# Shaping a minibinder against RuvC

A histidine sits midway along a helix of the bacterial crossover junction endodeoxyribonuclease RuvC, its polar ring flanked by glycines and hydrophobic side chains. That surface is the site for a 66-residue minibinder whose two helices are joined by a loop. All structures and binding effects here are model predictions, not experimental findings.

Target sequence: MKALGVDPGSVVTGYGVVEGAGQKLTHVTSGFLKVGNRPSFPERLGAIYQGLSKIIREYTPEVMAIESLFFSKNVKSAILLGHARGVAILAGVNAGLEVYEYSPLEIKQSVVGYGRADKGQVQEMIRILLSLRETPESNMADALAVAVCHLNTAGSIARIERKESGYRL

Starting binder: MEKKEEKEEKLQRMLEDELKSLKRAMELLKEVKPGDKEAIKEAIEAFAKAVKMLFEIEKFEEEMKK

A model of the two together, with the target as the first chain:
Amino acid sequence: MKALGVDPGSVVTGYGVVEGAGQKLTHVTSGFLKVGNRPSFPERLGAIYQGLSKIIREYTPEVMAIESLFFSKNVKSAILLGHARGVAILAGVNAGLEVYEYSPLEIKQSVVGYGRADKGQVQEMIRILLSLRETPESNMADALAVAVCHLNTAGSIARIERKESGYRL
Amino acid sequence: MEKKEEKEEKLQRMLEDELKSLKRAMELLKEVKPGDKEAIKEAIEAFAKAVKMLFEIEKFEEEMKK
């Protein structure tokens, strides 16, 4: 299964595509979309949509994984992030992908084994799990981490369903 | 002038309404199943409304600055 992870942002949006087969994780691609220099916010949204749509066409992931995030402190910042997040989800949905959300705690637990892991621990574990030469940039690492979280979760759900199917016929 | 407080209260309501509208649009997007064109259309229309409200907020903020 190929999963596209997205770390949406109104200035920088990170992306990462990871392929999973059993316990094996393979890095396919990762990067970021620098959109903060655009003259208007609608142009930023357009750039996020077009950039993610291009990645989906080129690498053909089957699902999109995205971090669930709430801002309670600054409503304007929450609105801007929400729009960036919404356009990212729209790119996936319009391309026919199923979209899955994961909390920061779920991602950290899945990647490092601790819900209290710091960012450095997540970034280093992503480097190790995906056999990368260098620790990836923060936005790319976050996007790769949510993709890995989904691939790990999908594997666990499949094992649970087999057990339930074995006693419920 | 006393109208400044009324403008700030209006801006706050506009921001809260925009956030609610945007959250609703994202919920619609997350529930869209592949190939459900009607659900996609509904989600796109909700998202377009949220974008329109953002433009109204930006225009209102600009008027408040002078």

Each step makes replacements in the best design so far and is judged against it.

## Step 1: L29N and L54R

Binder Leu29, in the first helix, lies against target Gly86, Ile89 and Leu90. Leu54, in the second, meets target Phe41. What happens when both turn polar?

Prediction: The variant ranks far lower and has no reliable pose. Burying an amide and a charge against nonpolar surfaces is probably costly. The starting design stays.

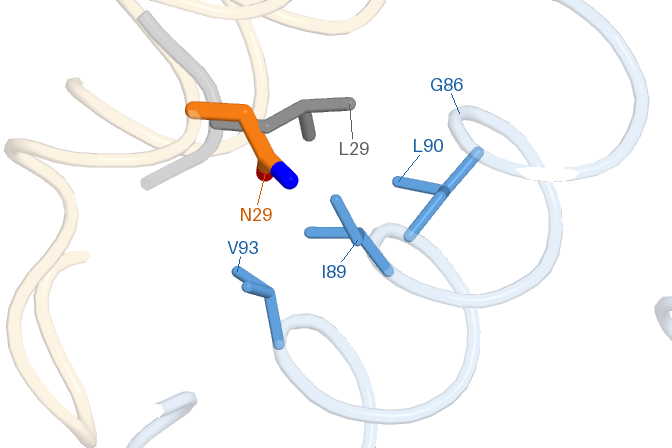
L29N near target Gly86, Ile89 and Leu90, with the old side chain gray, the new one orange and target residues blue. Here and below, any dashes link polar atoms that lie close in one sampled model; only those that persist from model to model count as bonds in the text.

## Step 2: L15M and L19W

In the binder's first helix, Leu15 touches target Ile79, while Leu19 touches target Val75, Ala78 and Ile79. How do methionine and tryptophan compare?

Prediction: The ranking is essentially unchanged, so the leucines stay. Met15 adds target Lys76, and Trp19 trades target Val75 for Phe71. This patch seems to accommodate larger hydrophobic groups without rewarding them.

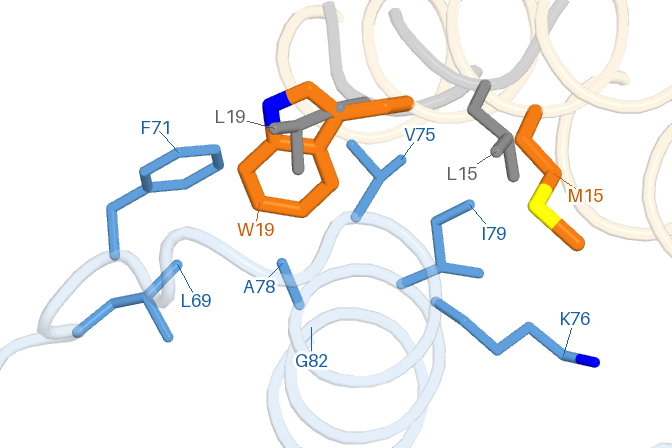
L15M and L19W beside target Phe71, Val75, Lys76, Ala78 and Ile79.

## Step 3: L15F, E18A and L29P

Binder Leu15 and Glu18 both rest on target Ile79, and Glu18 hydrogen-bonds to target His83. Leu29 covers target Gly86, Ile89 and Leu90. What follows from replacing all three?

Prediction: The variant is far inferior by the score, with no dependable placement. Alanine cannot supply the hydrogen bond and proline tends to disrupt helices, so either could contribute.

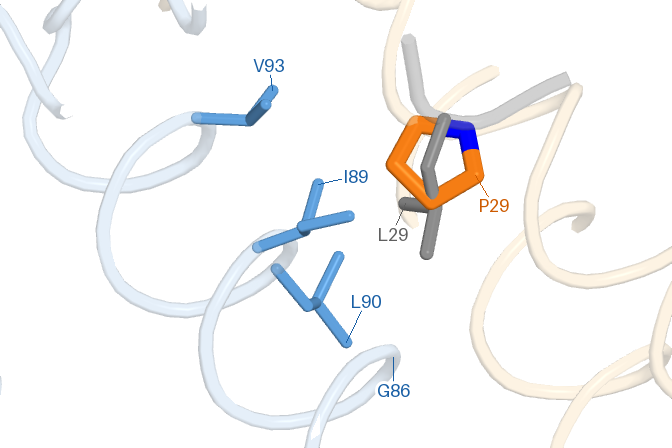
L29P beside target Gly86, Ile89, Leu90 and Val93.

## Step 4: L15I and L19S

Binder Leu15 and Leu19 share target Ile79, with Leu19 also reaching target Val75 and Ala78. Can isoleucine and serine fill these roles?

Prediction: The pair is expected to reduce affinity, and the pose becomes uncertain. Small, polar serine may leave the hydrophobic patch uncovered, though isoleucine's branching could also matter.

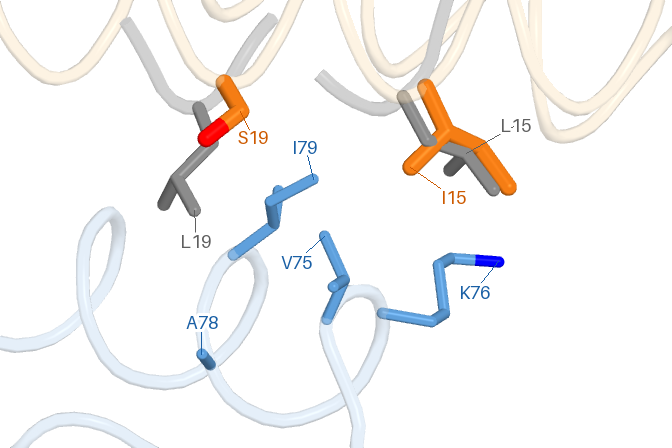
L15I and L19S near target Val75, Ala78 and Ile79.

## Step 5: Q12E, E27A and I44K

Binder Gln12 grazes target Val75, and Glu27 has no lasting target contact. Ile44, in the second helix, leans on target Leu90. What does this redistribution of charge do?

Prediction: The modelled interface improves, and all three replacements are carried forward. Lys44 keeps the target Leu90 contact and adds packing and a hydrogen bond with target Asn94. Lysine's hydrocarbon stem and polar tip plausibly suit this mixed surface. Glu12 and Ala27 make no steady target contact, but could contribute indirectly.

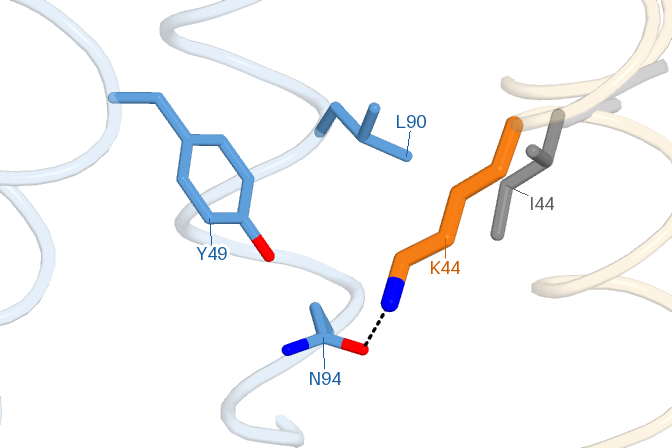
I44K beside target Leu90 and Asn94.

## Step 6: L15F, P34L and I40Y

Binder Leu15 touches target Ile79, loop residue Pro34 meets target Gly96 and Glu98, and second-helix Ile40 brushes target Val93 and Asn94. What does extra bulk bring?

Prediction: This variant ranks far lower. Phe15 adds target Lys76, while Leu34 loses target Glu98. Tyr40 contacts target Leu90, Val93 and Asn94, hydrogen-bonding to the last, as binder Lys44 loses that bond and its Leu90 contact. Tyrosine may be displacing a useful neighbour, and losing proline may loosen the loop.

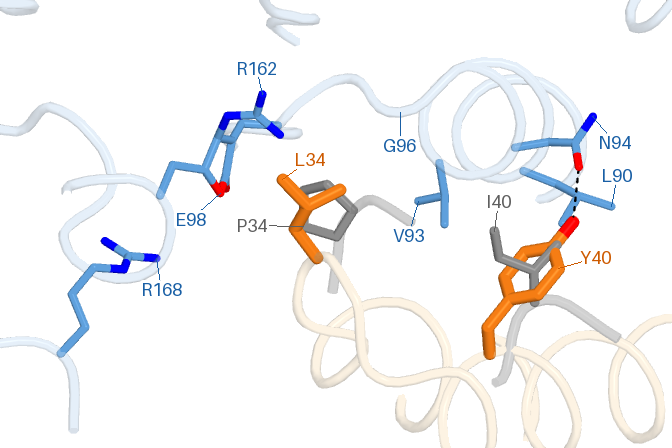
I40Y and P34L near target Leu90, Val93, Asn94, Gly96 and Glu98.

## Step 7: L29I and P34S

Binder Leu29 spans target Gly86, Ile89 and Leu90, and Pro34 lies against target Gly96 and Glu98. How do an isomer and a small polar residue fare?

Prediction: The modelled interface deteriorates. Ile29 no longer reaches target Gly86, and Ser34 only skims target Gly96. Altered helix packing or a more flexible loop could explain the decline.

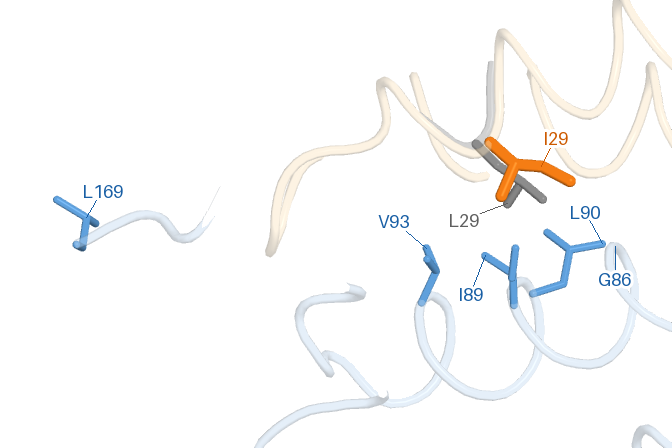
L29I beside target Gly86, Ile89 and Leu90.

## Step 8: L15V and K30R

Binder Leu15 rests on target Ile79. Lys30, late in the first helix, currently has no stable target partner. What comes of valine and arginine here?

Prediction: The pair is predicted to destabilize the complex. Val15 touches target Val75 instead of Ile79. Arg30 forms a salt bridge with target Glu101 but also approaches the positive target Arg85. Repulsion and lost packing may outweigh the bridge.

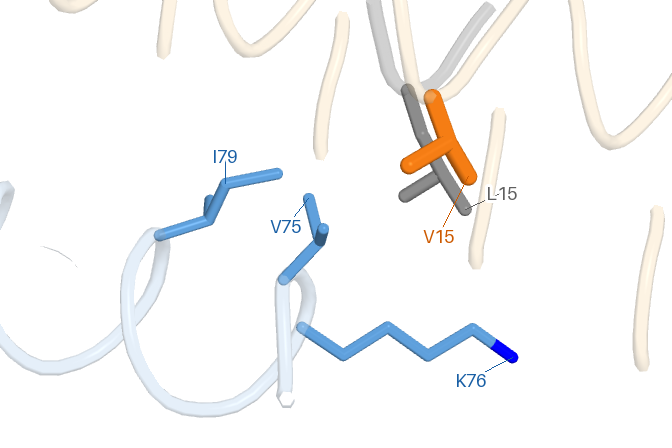
L15V near target Val75, Lys76 and Ile79.

## Step 9: A50E, L54F and E61M

Along the binder's second helix, Ala50 just reaches target His83, Leu54 contacts target Phe41, Leu80 and His83, and Glu61 forms a salt bridge with target Lys76. How does the helix respond?

Prediction: The design is far inferior by the score and lacks a trustworthy pose. Glutamate and phenylalanine may crowd the area around target His83, and methionine cannot form the bridge.

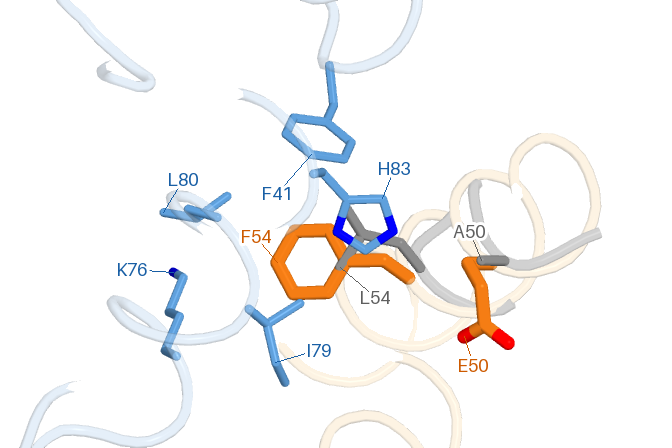
L54F and A50E near target Phe41, Leu80 and His83.

## Step 10: I40H and A50Q

Binder Ile40 lightly touches target Val93 and Asn94, as Ala50 does target His83. Is there room for histidine and glutamine?

Prediction: The variant ranks far lower, with its placement unresolved. Light contact need not mean spare room, and these polar groups may be awkward to bury.

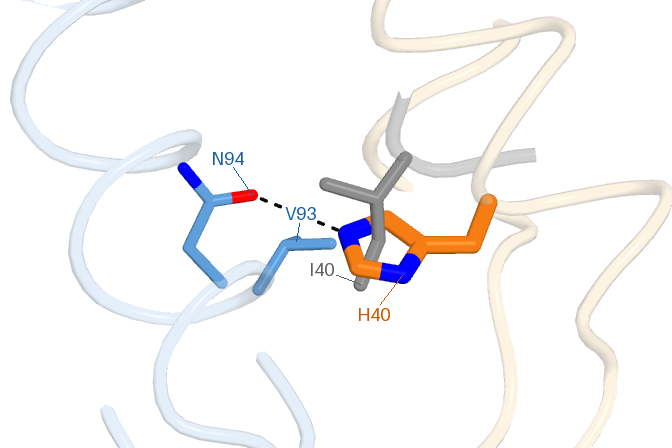
I40H beside target Val93 and Asn94.

## Step 11: E18H and L19N

Binder Glu18 hydrogen-bonds to target His83 and, like Leu19, touches target Ile79. What do histidine and asparagine offer?

Prediction: They are expected to reduce affinity sharply, and no convincing pose emerges. Asparagine, like serine earlier, probably covers the hydrophobic patch poorly. Histidine may also miss the hydrogen-bond geometry.

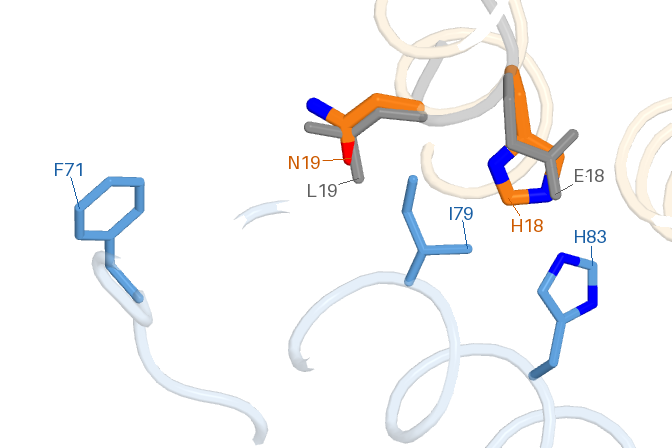
E18H and L19N near target Phe71, Ile79 and His83.

## Step 12: M26S, F47Y and E61L

From opposite binder helices, Met26 and Phe47 converge on target Gly86, while Glu61 pairs with target Lys76. What is the effect of this trio?

Prediction: The ranking is much lower and the pose unreliable. Glycine leaves a shallow hollow for other side chains to fill. Serine may underfill it and tyrosine may bury a hydroxyl nearby, while leucine forfeits the salt bridge.

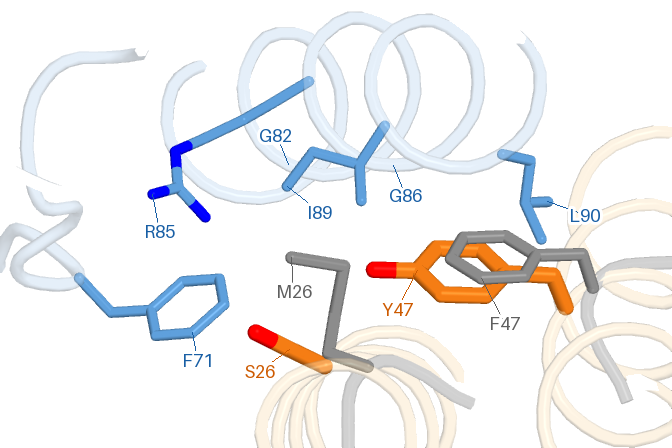
F47Y and M26S around target Gly82, Arg85, Gly86 and Leu90.

## Step 13: E18Y, K33L and F55A

Binder Glu18 engages target Ile79 and His83, loop residue Lys33 has no regular target contact, and second-helix Phe55 covers target Pro42. What if one aromatic ring is added and another removed?

Prediction: The variant is far inferior by the score, without a well-defined pose. Tyrosine may be too large beside target His83, and alanine probably leaves target Pro42 exposed.

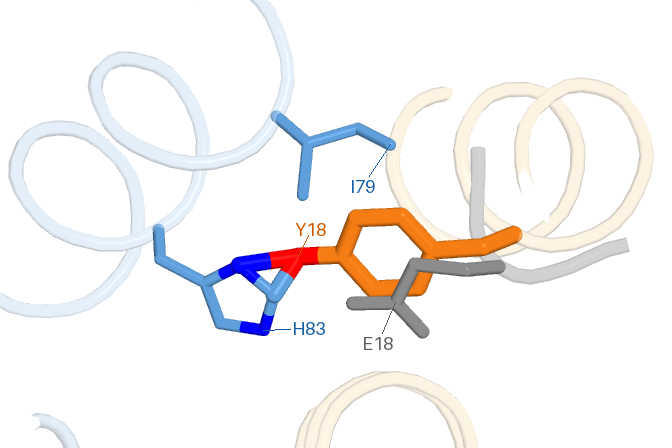
E18Y beside target Ile79 and His83.

## Step 14: L15R and F55Y

Binder Leu15 sits against target Ile79, and Phe55 against target Pro42. What do a positive charge and an added hydroxyl do?

Prediction: The pair is predicted to stabilize the complex, and both replacements are kept. Arg15 lies along target Lys76 and Ile79, and Tyr55 stays on target Pro42. Arginine's long stem may stand in for leucine. Still, it brings like charges together, and binder Glu61 loses its bridge to target Lys76, so the contacts do not readily explain the gain.

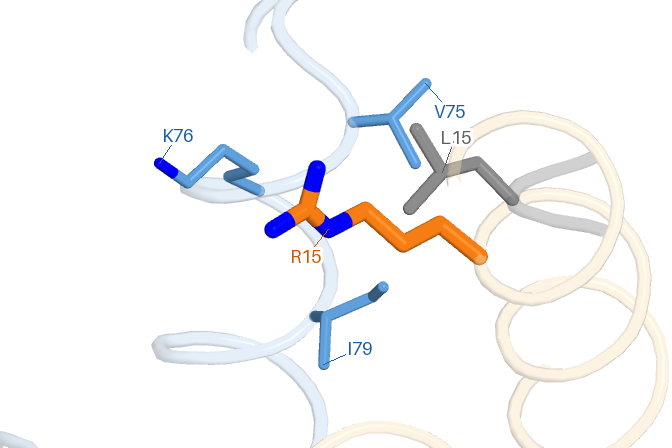
L15R near target Val75, Lys76 and Ile79.

## Step 15: K37R, F47L and V51T

In the binder's second helix, Lys37 has no persistent target partner, Phe47 contacts target Gly86 and Leu90, and Val51 touches target Pro42. How much do these modest-looking replacements matter?

Prediction: The modelled interface deteriorates greatly. Arg37 remains unengaged, Leu47 adds target Val87, and Thr51 merely grazes target His83. Binder Lys44 loses its hydrogen bond to target Asn94. A smaller residue at 47 and a polar one at 51 may shift the helix.

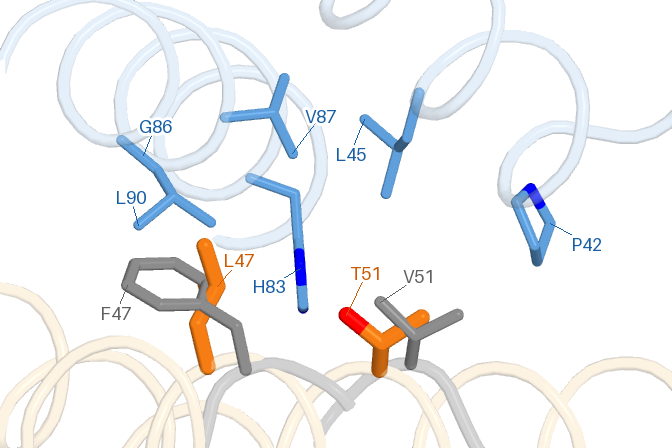
F47L and V51T near target Pro42, His83, Gly86, Val87 and Leu90.

## Step 16: K37R, A39S and I40V

Binder Lys37 and Ala39 have no sustained target contacts, while Ile40 now sits firmly against target Val93 and Asn94. What happens when the start of the second helix changes?

Prediction: The design ranks lower. Arg37 and Ser39 find no partners, and Val40 only brushes target Val93 and Asn94. Valine may be too short, and serine may weaken the helix.

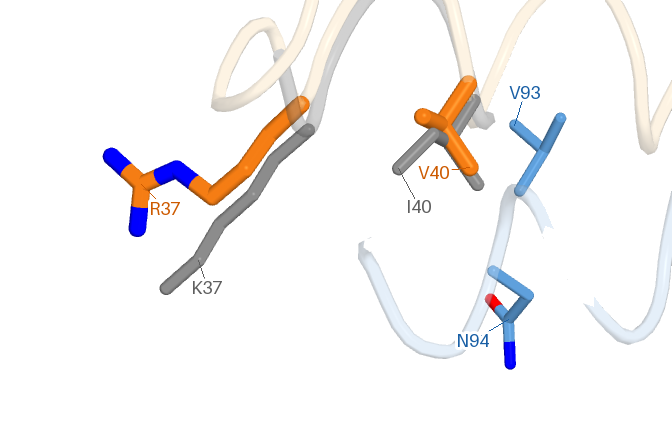
I40V and K37R with target Val93 and Asn94.

## Step 17: V32A and V51T

Binder Val32 reaches from the loop to target Val93, and Val51 meets target Pro42. Can alanine and threonine take over?

Prediction: The pair is expected to reduce affinity. Ala32 scarcely reaches target Val93, and Thr51 exchanges target Pro42 for faint contacts with target Leu45 and His83. Both positions appear to give up hydrophobic packing.

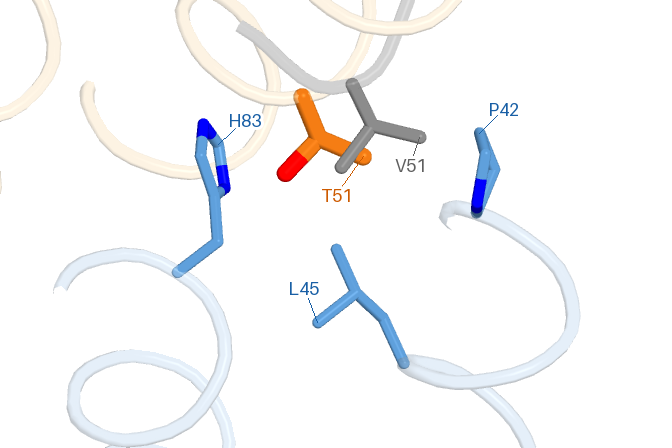
V51T near target Pro42, Leu45 and His83.

## Step 18: E2T and E18N

Binder Glu2, at the chain's start, has no steady target contact. Glu18 lies against target His83 and hydrogen-bonds to it. What follows from removing both negative charges?

Prediction: The variant is superior by the score, and both replacements are kept. Asn18 retains the hydrogen bond with less packing, while Thr2 remains unengaged. A short, neutral amide may make that bond at a lower burial cost, though the two effects cannot be separated.

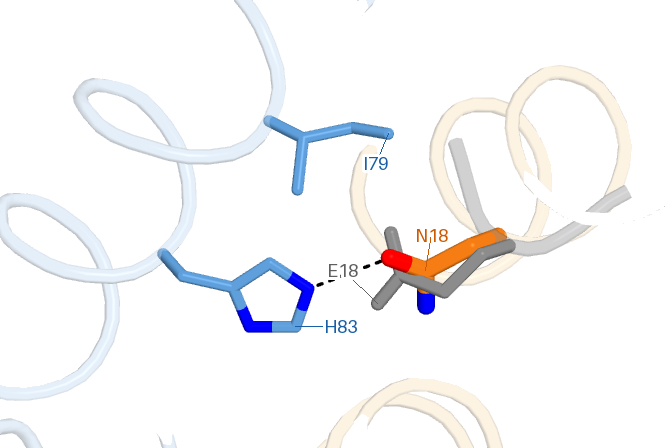
E18N beside target Ile79 and His83.

## What this target wants

The best design carries E2T, Q12E, L15R, E18N, E27A, I44K and F55Y. It ranks far higher than the start, and its interface is predicted with confidence.

Final binder: MTKKEEKEEKLERMREDNLKSLKRAMALLKEVKPGDKEAIKEAKEAFAKAVKMLYEIEKFEEEMKK

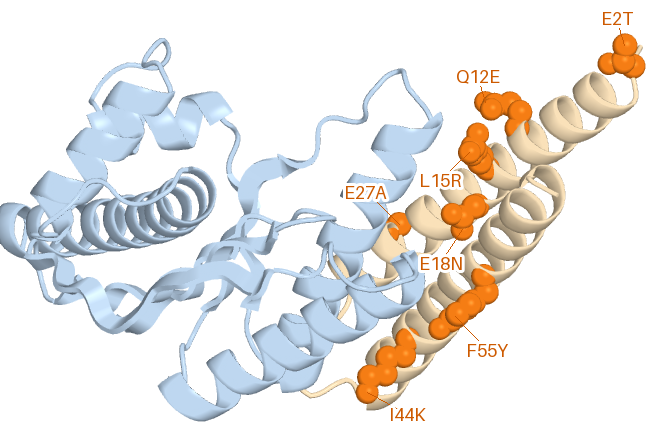
The final complex, with the target pale blue, the binder pale orange and side chains that differ from the start as orange spheres.

The predictions favor a hydrophobic strip along the target helix: binder Leu19 over target Phe71, Ala78 and Ile79, Leu22 over Gly82 and His83, Phe47 over Gly86 and Leu90, Leu29 over Ile89 and Leu90, and Val32 over Val93. Binder Leu54 and an aromatic residue at 55 cover the target's Phe41–Pro42 patch, where binder Glu58 hydrogen-bonds to the backbone of Phe41.

They also favor well-placed polar groups: a compact partner for target His83 at binder position 18, lysine at 44 to span target Leu90 and Asn94, and a long side chain at 15 beside target Lys76 and Ile79.

Because the replacements come in groups, the cautions are inferences. The predictions argue against polar residues at binder positions 19, 29 and 51, rings at 18 and 40, larger polar groups at 50, and trimming Val32, Ile40 or Phe47. They also favor keeping binder Pro34 in the loop.